Mutating a nanobody against an alphaproteobacterial YdhG-like domain-containing protein

The starting design is this nanobody: EVQLVESGGGLVQAGGSLRLSCAASGFTVSSQFMTWYRQAPGKEREWVAAIKQDGSTTYADSVKGRFTISRDNSKNTVYLQMNSLKPEDTAVYYCNVIVSISGGQYRPYWGQGTQVTVSS

Its target, possibly one domain of a larger protein, is: MGKTVDDYISGLPAWQASAAQALRADILATGEVVEAMKWGHPVFEAGGPVCLIKAFPKWMTFGFWRGVELKDLDARLGGDNPKMAFIKLSEGEAISAADVARLVRAGVALNREKGDPLKAK

Backbone model:
Amino acid sequence: MGKTVDDYISGLPAWQASAAQALRADILATGEVVEAMKWGHPVFEAGGPVCLIKAFPKWMTFGFWRGVELKDLDARLGGDNPKMAFIKLSEGEAISAADVARLVRAGVALNREKGDPLKAK
Amino acid sequence: EVQLVESGGGLVQAGGSLRLSCAASGFTVSSQFMTWYRQAPGKEREWVAAIKQDGSTTYADSVKGRFTISRDNSKNTVYLQMNSLKPEDTAVYYCNVIVSISGGQYRPYWGQGTQVTVSS
């Protein structure tokens, strides 16, 4: 049962639970997105998906559906997906609340401008 | 409506103890994932300890064995017992909750914070 974002975070190792909850709080503090569980991990939406949190055995990611368009806001965004980009976080790494808010707001603005990224042309 | 009020901070010598309280209103602490964070000057906010709805607890490695999170459901209050304090524990300590609001939306709430200062 991957029922709520609370359930997801509660099942993580301590450092990942810590990082995920901090990101979740900062994402939600923008007031511009709603959270859901989709594809087995937290997804944050505004007119379609904006960003995600996903834990792996030794790291976690903070990813954006339109992340390629956000790369000049944050050099940590990477990956080889043509539209999505991800920030990889290892234990002890963090993203400031200000950087999280800036990226989330920019992602929301892109969905407002261009529509739902899953309904791409 | 939802409020969190931290208290119990202060100045203490290294090796000492403090007990922080997070008094909650507008929700029931036993129904929520309750978390303590701390932020030292010039540093990112870091997670310290959490207590799940079922009462199980988790801790950051830096505090494991020294800090204990607990709650008193009759007082709707979460505690952080801090023993064997070190200068590195100096920070403002915050409690946090993320609660559902209408329409299935979730909102984070933080307390005002309570200062803990550990002198060497």

Every structure and outcome here is a prediction, with no experimental measurement behind it. Numbering is sequential along each chain, not by an antibody scheme, and residues belong to the binder unless marked as the target's.

The nanobody sits on a largely helical surface. In its binding loops, F33 (CDR1) meets target I9 and Q21, and K52 (CDR2) meets target S10. CDR3 covers target R24, A25, L28 and A29 with I98 and P108, while Q105 and Y106 reach a strand at target V34 and E35. Framework contacts include W47 against target S18.

1. Problem: What does T35W+K52H+P108I do to the starting design? Solution: It is predicted to impair binding. The mutations enlarge a CDR1 residue that grazes target Q21 and replace those covering target S10, L28 and A29. No reliable pose emerges to explain the loss, and the starting design remains the running best.

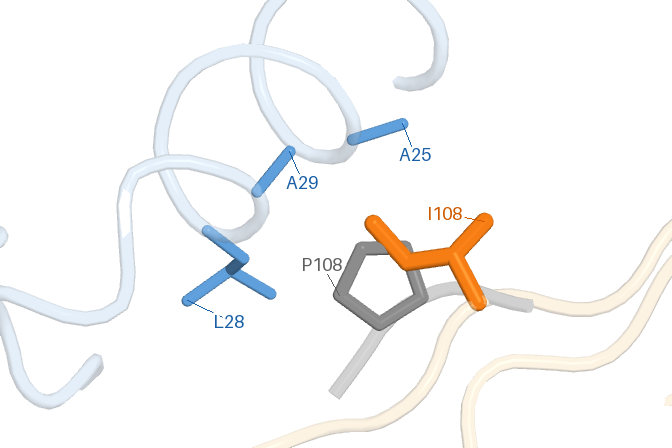
P108I near target A25, L28 and A29, with the old side chain gray, the new one orange and target residues blue. Dashes in these pictures mark polar contacts in a single prediction; the description keeps to bonds found in a majority of the models.

2. Problem: How does F33M+K52F+N96S fare? Solution: It is predicted to improve binding greatly and becomes the running best. M33 still meets target I9 and Q21, F52 still meets target S10, and S96 in CDR3 gives up a faint touch on target A25. Flexible methionine and uncharged phenylalanine may fit these helices better, but the contacts change little and no mutation can be credited alone.

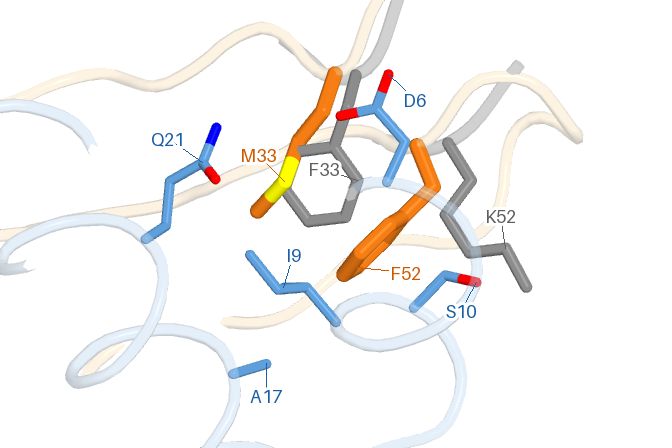
F33M+K52F near target I9, S10 and Q21.

3. Problem: What follows from F52P+T58K+Q105F? Solution: The set is predicted to impair binding severely and is dropped. The replaced residues rest on target S10, A14 and V34 respectively, whereas the variant cannot be placed with confidence. Proline may distort CDR2, though this round does not isolate it.

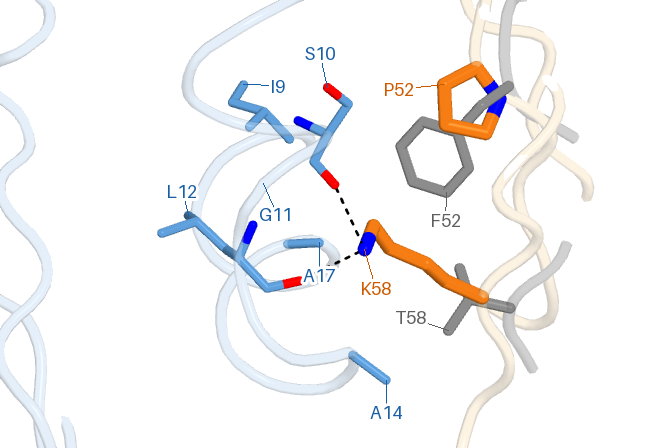
F52P+T58K near target I9, S10 and A14.

4. Problem: How does I98V+Y106F+P108S, all in CDR3, compare? Solution: It is predicted to impair binding greatly, so the running best stands. The original residues cover target R24, A25, L28, A29 and E35. Smaller side chains may leave this patch poorly filled, but the new pose is too uncertain to tell.

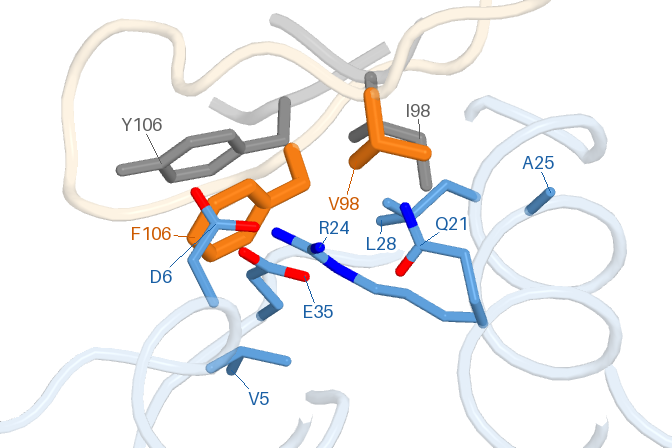
I98V+Y106F, overlaid on the running best's pose, near target R24, A25, L28 and E35.

5. Problem: What does P108T do alone? Solution: This mutation is predicted to impair binding sharply and is discarded. Proline lies against target A25, L28 and A29, while threonine yields no dependable pose. The ring probably both suits this nonpolar patch and holds CDR3 in shape.

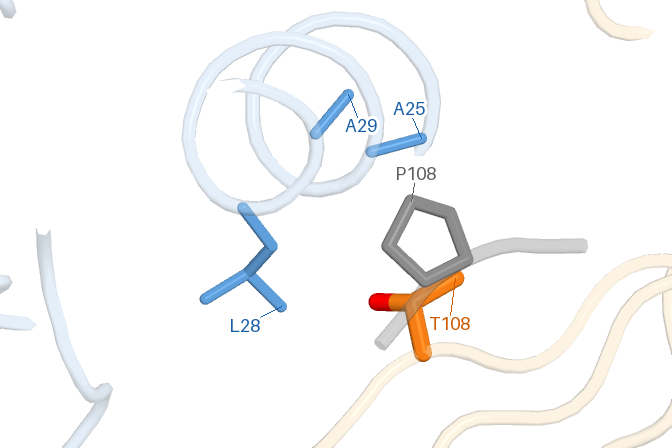
P108T beside target A25, L28 and A29.

6. Problem: What is the effect of G104P+Y106K? Solution: The pair is predicted to improve binding and is carried forward. Glycine has no lasting contact, but P104 settles on target V34, taking over from Q105, which now hydrogen-bonds to the backbone of target G31. K106 keeps tyrosine's contact with target E35 and adds a salt bridge to it, despite the like charge of target R24 nearby. Elsewhere, the M33 backbone gains a hydrogen bond to target D6, and W47 reaches target A14. Charge pairing and a stiffer loop may both contribute.

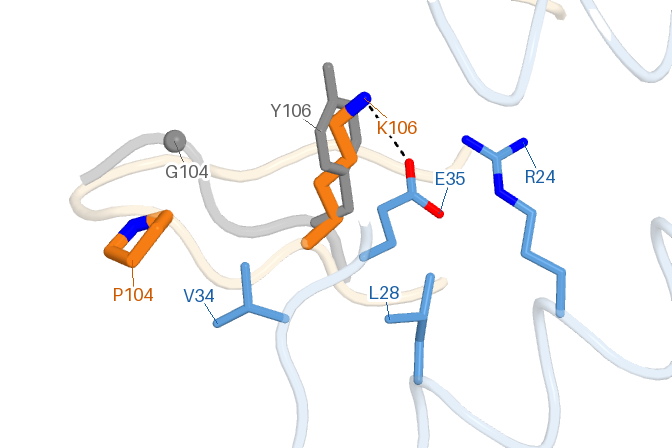
G104P+Y106K near target R24, V34 and E35.

7. Problem: How does the design respond to M33L+Q53M? Solution: These mutations are predicted to impair binding greatly, and neither is kept. L33 retains target I9 and Q21 but loses target D6, and M53 in CDR2 cannot make glutamine's hydrogen bond to that aspartate. K106 gains a salt bridge to target D6, apparently too little compensation, while contacts with target A14 and V34 lapse.

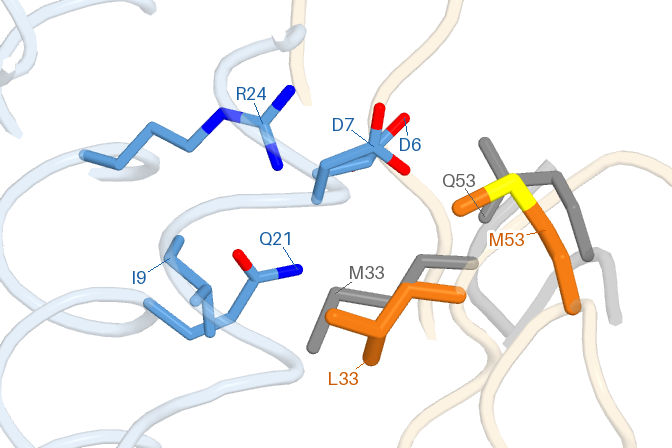
M33L+Q53M near target D6, I9 and Q21.

8. Problem: What happens with Q105M+K106P? Solution: The running best stays, because the pair is predicted to impair binding heavily. M105 and P106 touch target V34 and E35, but the salt bridge disappears, along with the hydrogen bonds from Q105 to target G31 and M33 to target D6. Nonpolar contact seems a poor substitute for these polar links.

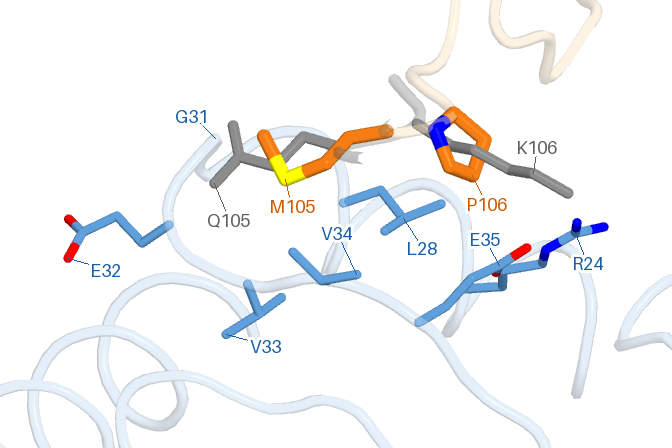
Q105M+K106P near target G31, V34 and E35.

9. Problem: What about K106L by itself? Solution: It is predicted to impair binding greatly and is set aside. Leucine touches target L28 and E35 but cannot form a salt bridge. P104 also leaves target V34, and M33 loses its hydrogen bond. Lysine's attraction to target E35 appears to outweigh any repulsion from target R24.

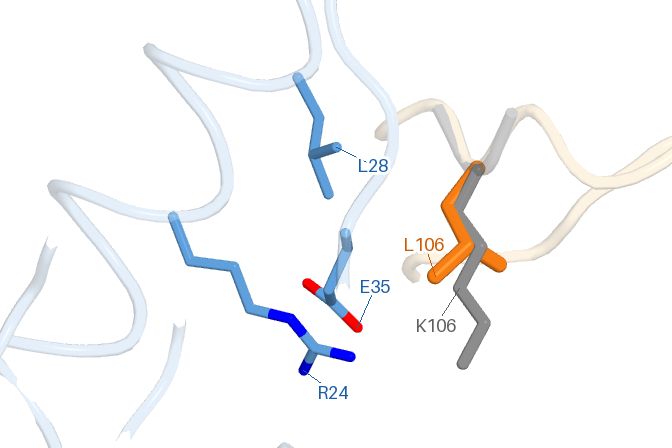
K106L beside target R24, L28 and E35.

10. Problem: Where does Q53S+I98P+R107K lead? Solution: The trio is predicted to impair binding severely and is dropped. In the running best, Q53 bonds to target D6, I98 covers target R24, A25 and L28, and R107 only skims the surface. Shortening Q53 or constraining the backbone at 98 could be costly, but there is no trustworthy pose to check.

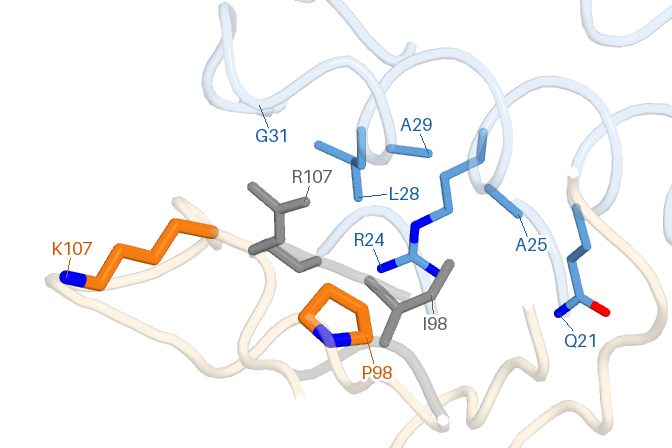
I98P+R107K near target R24, A25, L28 and A29.

11. Problem: What does T58N change in CDR2? Solution: It is predicted to improve binding and joins the running best. Threonine only brushes target A14, whereas asparagine rests against it and hydrogen-bonds to the backbone of target L12. Its amide probably reaches a loop backbone that threonine's hydroxyl cannot.

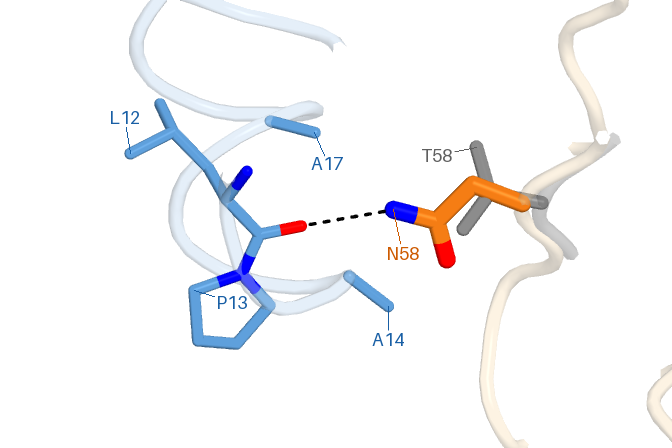
T58N beside target L12, P13 and A14.

12. Problem: How does N58W+P108L perform? Solution: It is predicted to impair binding greatly and is not kept. W58 spreads over target A14, A17 and S18 without the hydrogen bond, and L108 trades proline's patch for a glancing touch on target A25. W47 gains contacts while M33 and F52 lose target I9, suggesting that the binder shifts.

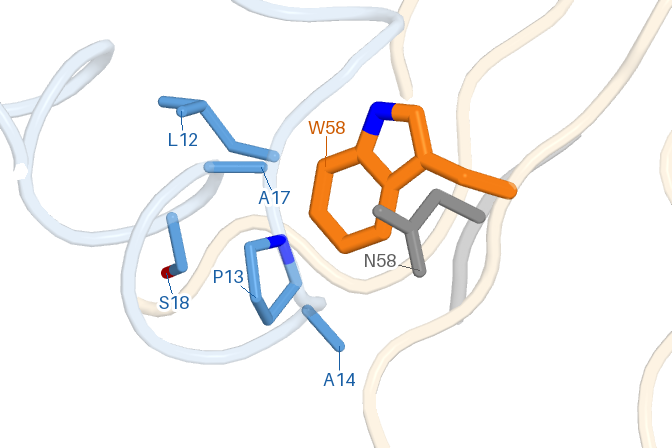
N58W near target L12, A14, A17 and S18.

13. Problem: What comes of T35W+F52N+P104Q? Solution: Together they are predicted to impair binding sharply, leaving the running best unchanged. N52 keeps target S10 but loses target I9, Q104 releases target V34, and the hydrogen bonds to target D6 vanish. W35 and W47 now press on target Q21, and W47 bonds to the backbone of target S18, seemingly without offsetting those losses.

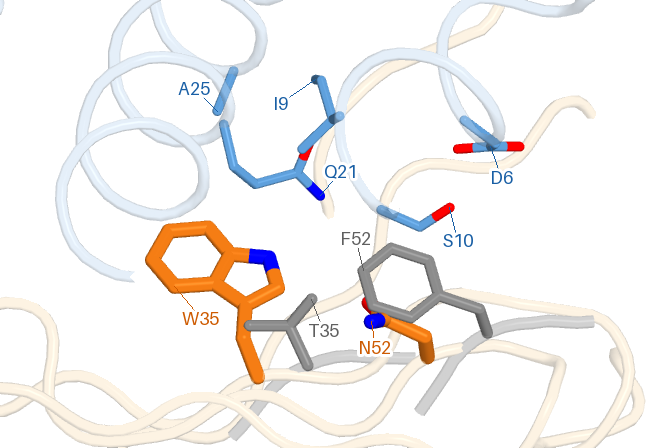
T35W+F52N near target I9, S10 and Q21.

14. Problem: What does M33S do on its own? Solution: Serine is predicted to impair binding greatly, so methionine stays. S33 hydrogen-bonds to target D6 but no longer reaches target I9 or Q21, and Q53 loses its hold on target D6. This position seems to need a longer side chain to fill the space.

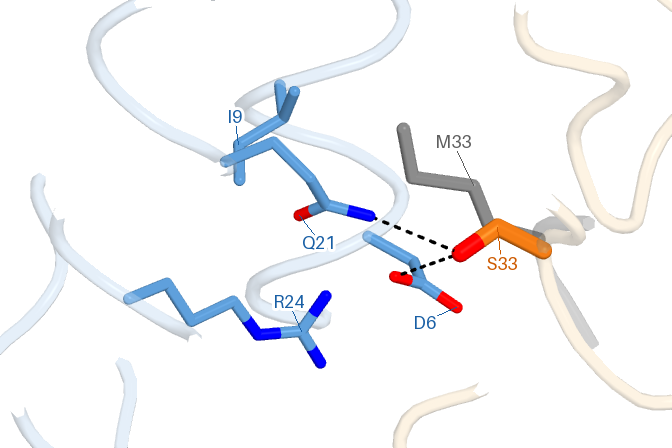
M33S beside target D6, I9 and Q21.

15. Problem: What is the result of N58T+P108W? Solution: The pair is predicted to impair binding severely and is discarded. It removes the amide that bonds to target L12 and puts a bulky ring where proline meets target A25, L28 and A29. Crowding is plausible, though no convincing pose is available to show it.

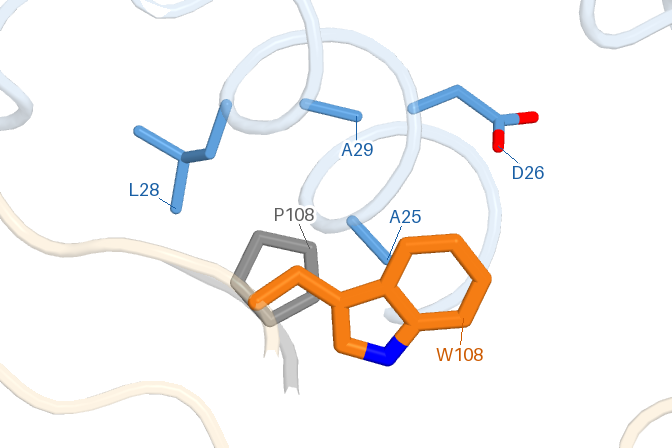
P108W near target A25, D26, L28 and A29.

The best design overall comes from round 11 and carries F33M+K52F+T58N+N96S+G104P+Y106K. Together these are predicted to improve binding greatly over the start, with a confidently modelled interface.

Final sequence: EVQLVESGGGLVQAGGSLRLSCAASGFTVSSQMMTWYRQAPGKEREWVAAIFQDGSTNYADSVKGRFTISRDNSKNTVYLQMNSLKPEDTAVYYCSVIVSISGPQKRPYWGQGTQVTVSS

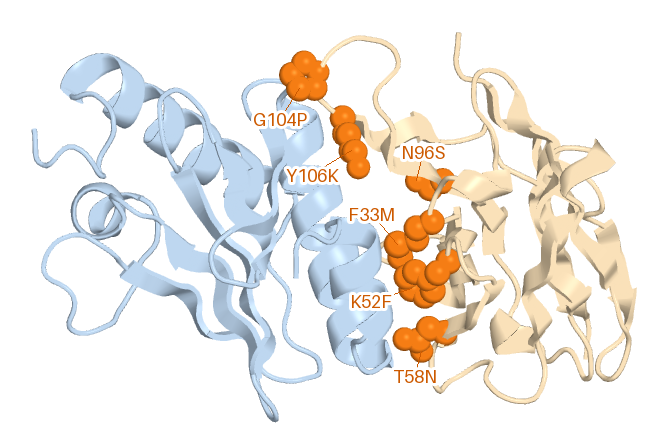
The final complex, with the target pale blue, the binder pale orange and side chains that differ from the start as orange spheres.

On this target's helices, the predictions favor well-fitted nonpolar side chains: methionine at 33 across target I9 and Q21, phenylalanine at 52 on target I9 and S10, and I98 and P108 around target A25 and L28. Around these they favor specific polar partners: Q53 for target D6, N58 and Q105 for the backbone at target L12 and G31, and positively charged K106 for target E35, with P104 seated on target V34. Single mutations support the choices at 33, 58, 106 and 108, while the others rest on combined changes.

The predictions disfavor shrinking residue 33 to serine, replacing P108, and exchanging the hydrogen bonds or salt bridge for hydrophobic bulk, even when that bulk makes new contacts.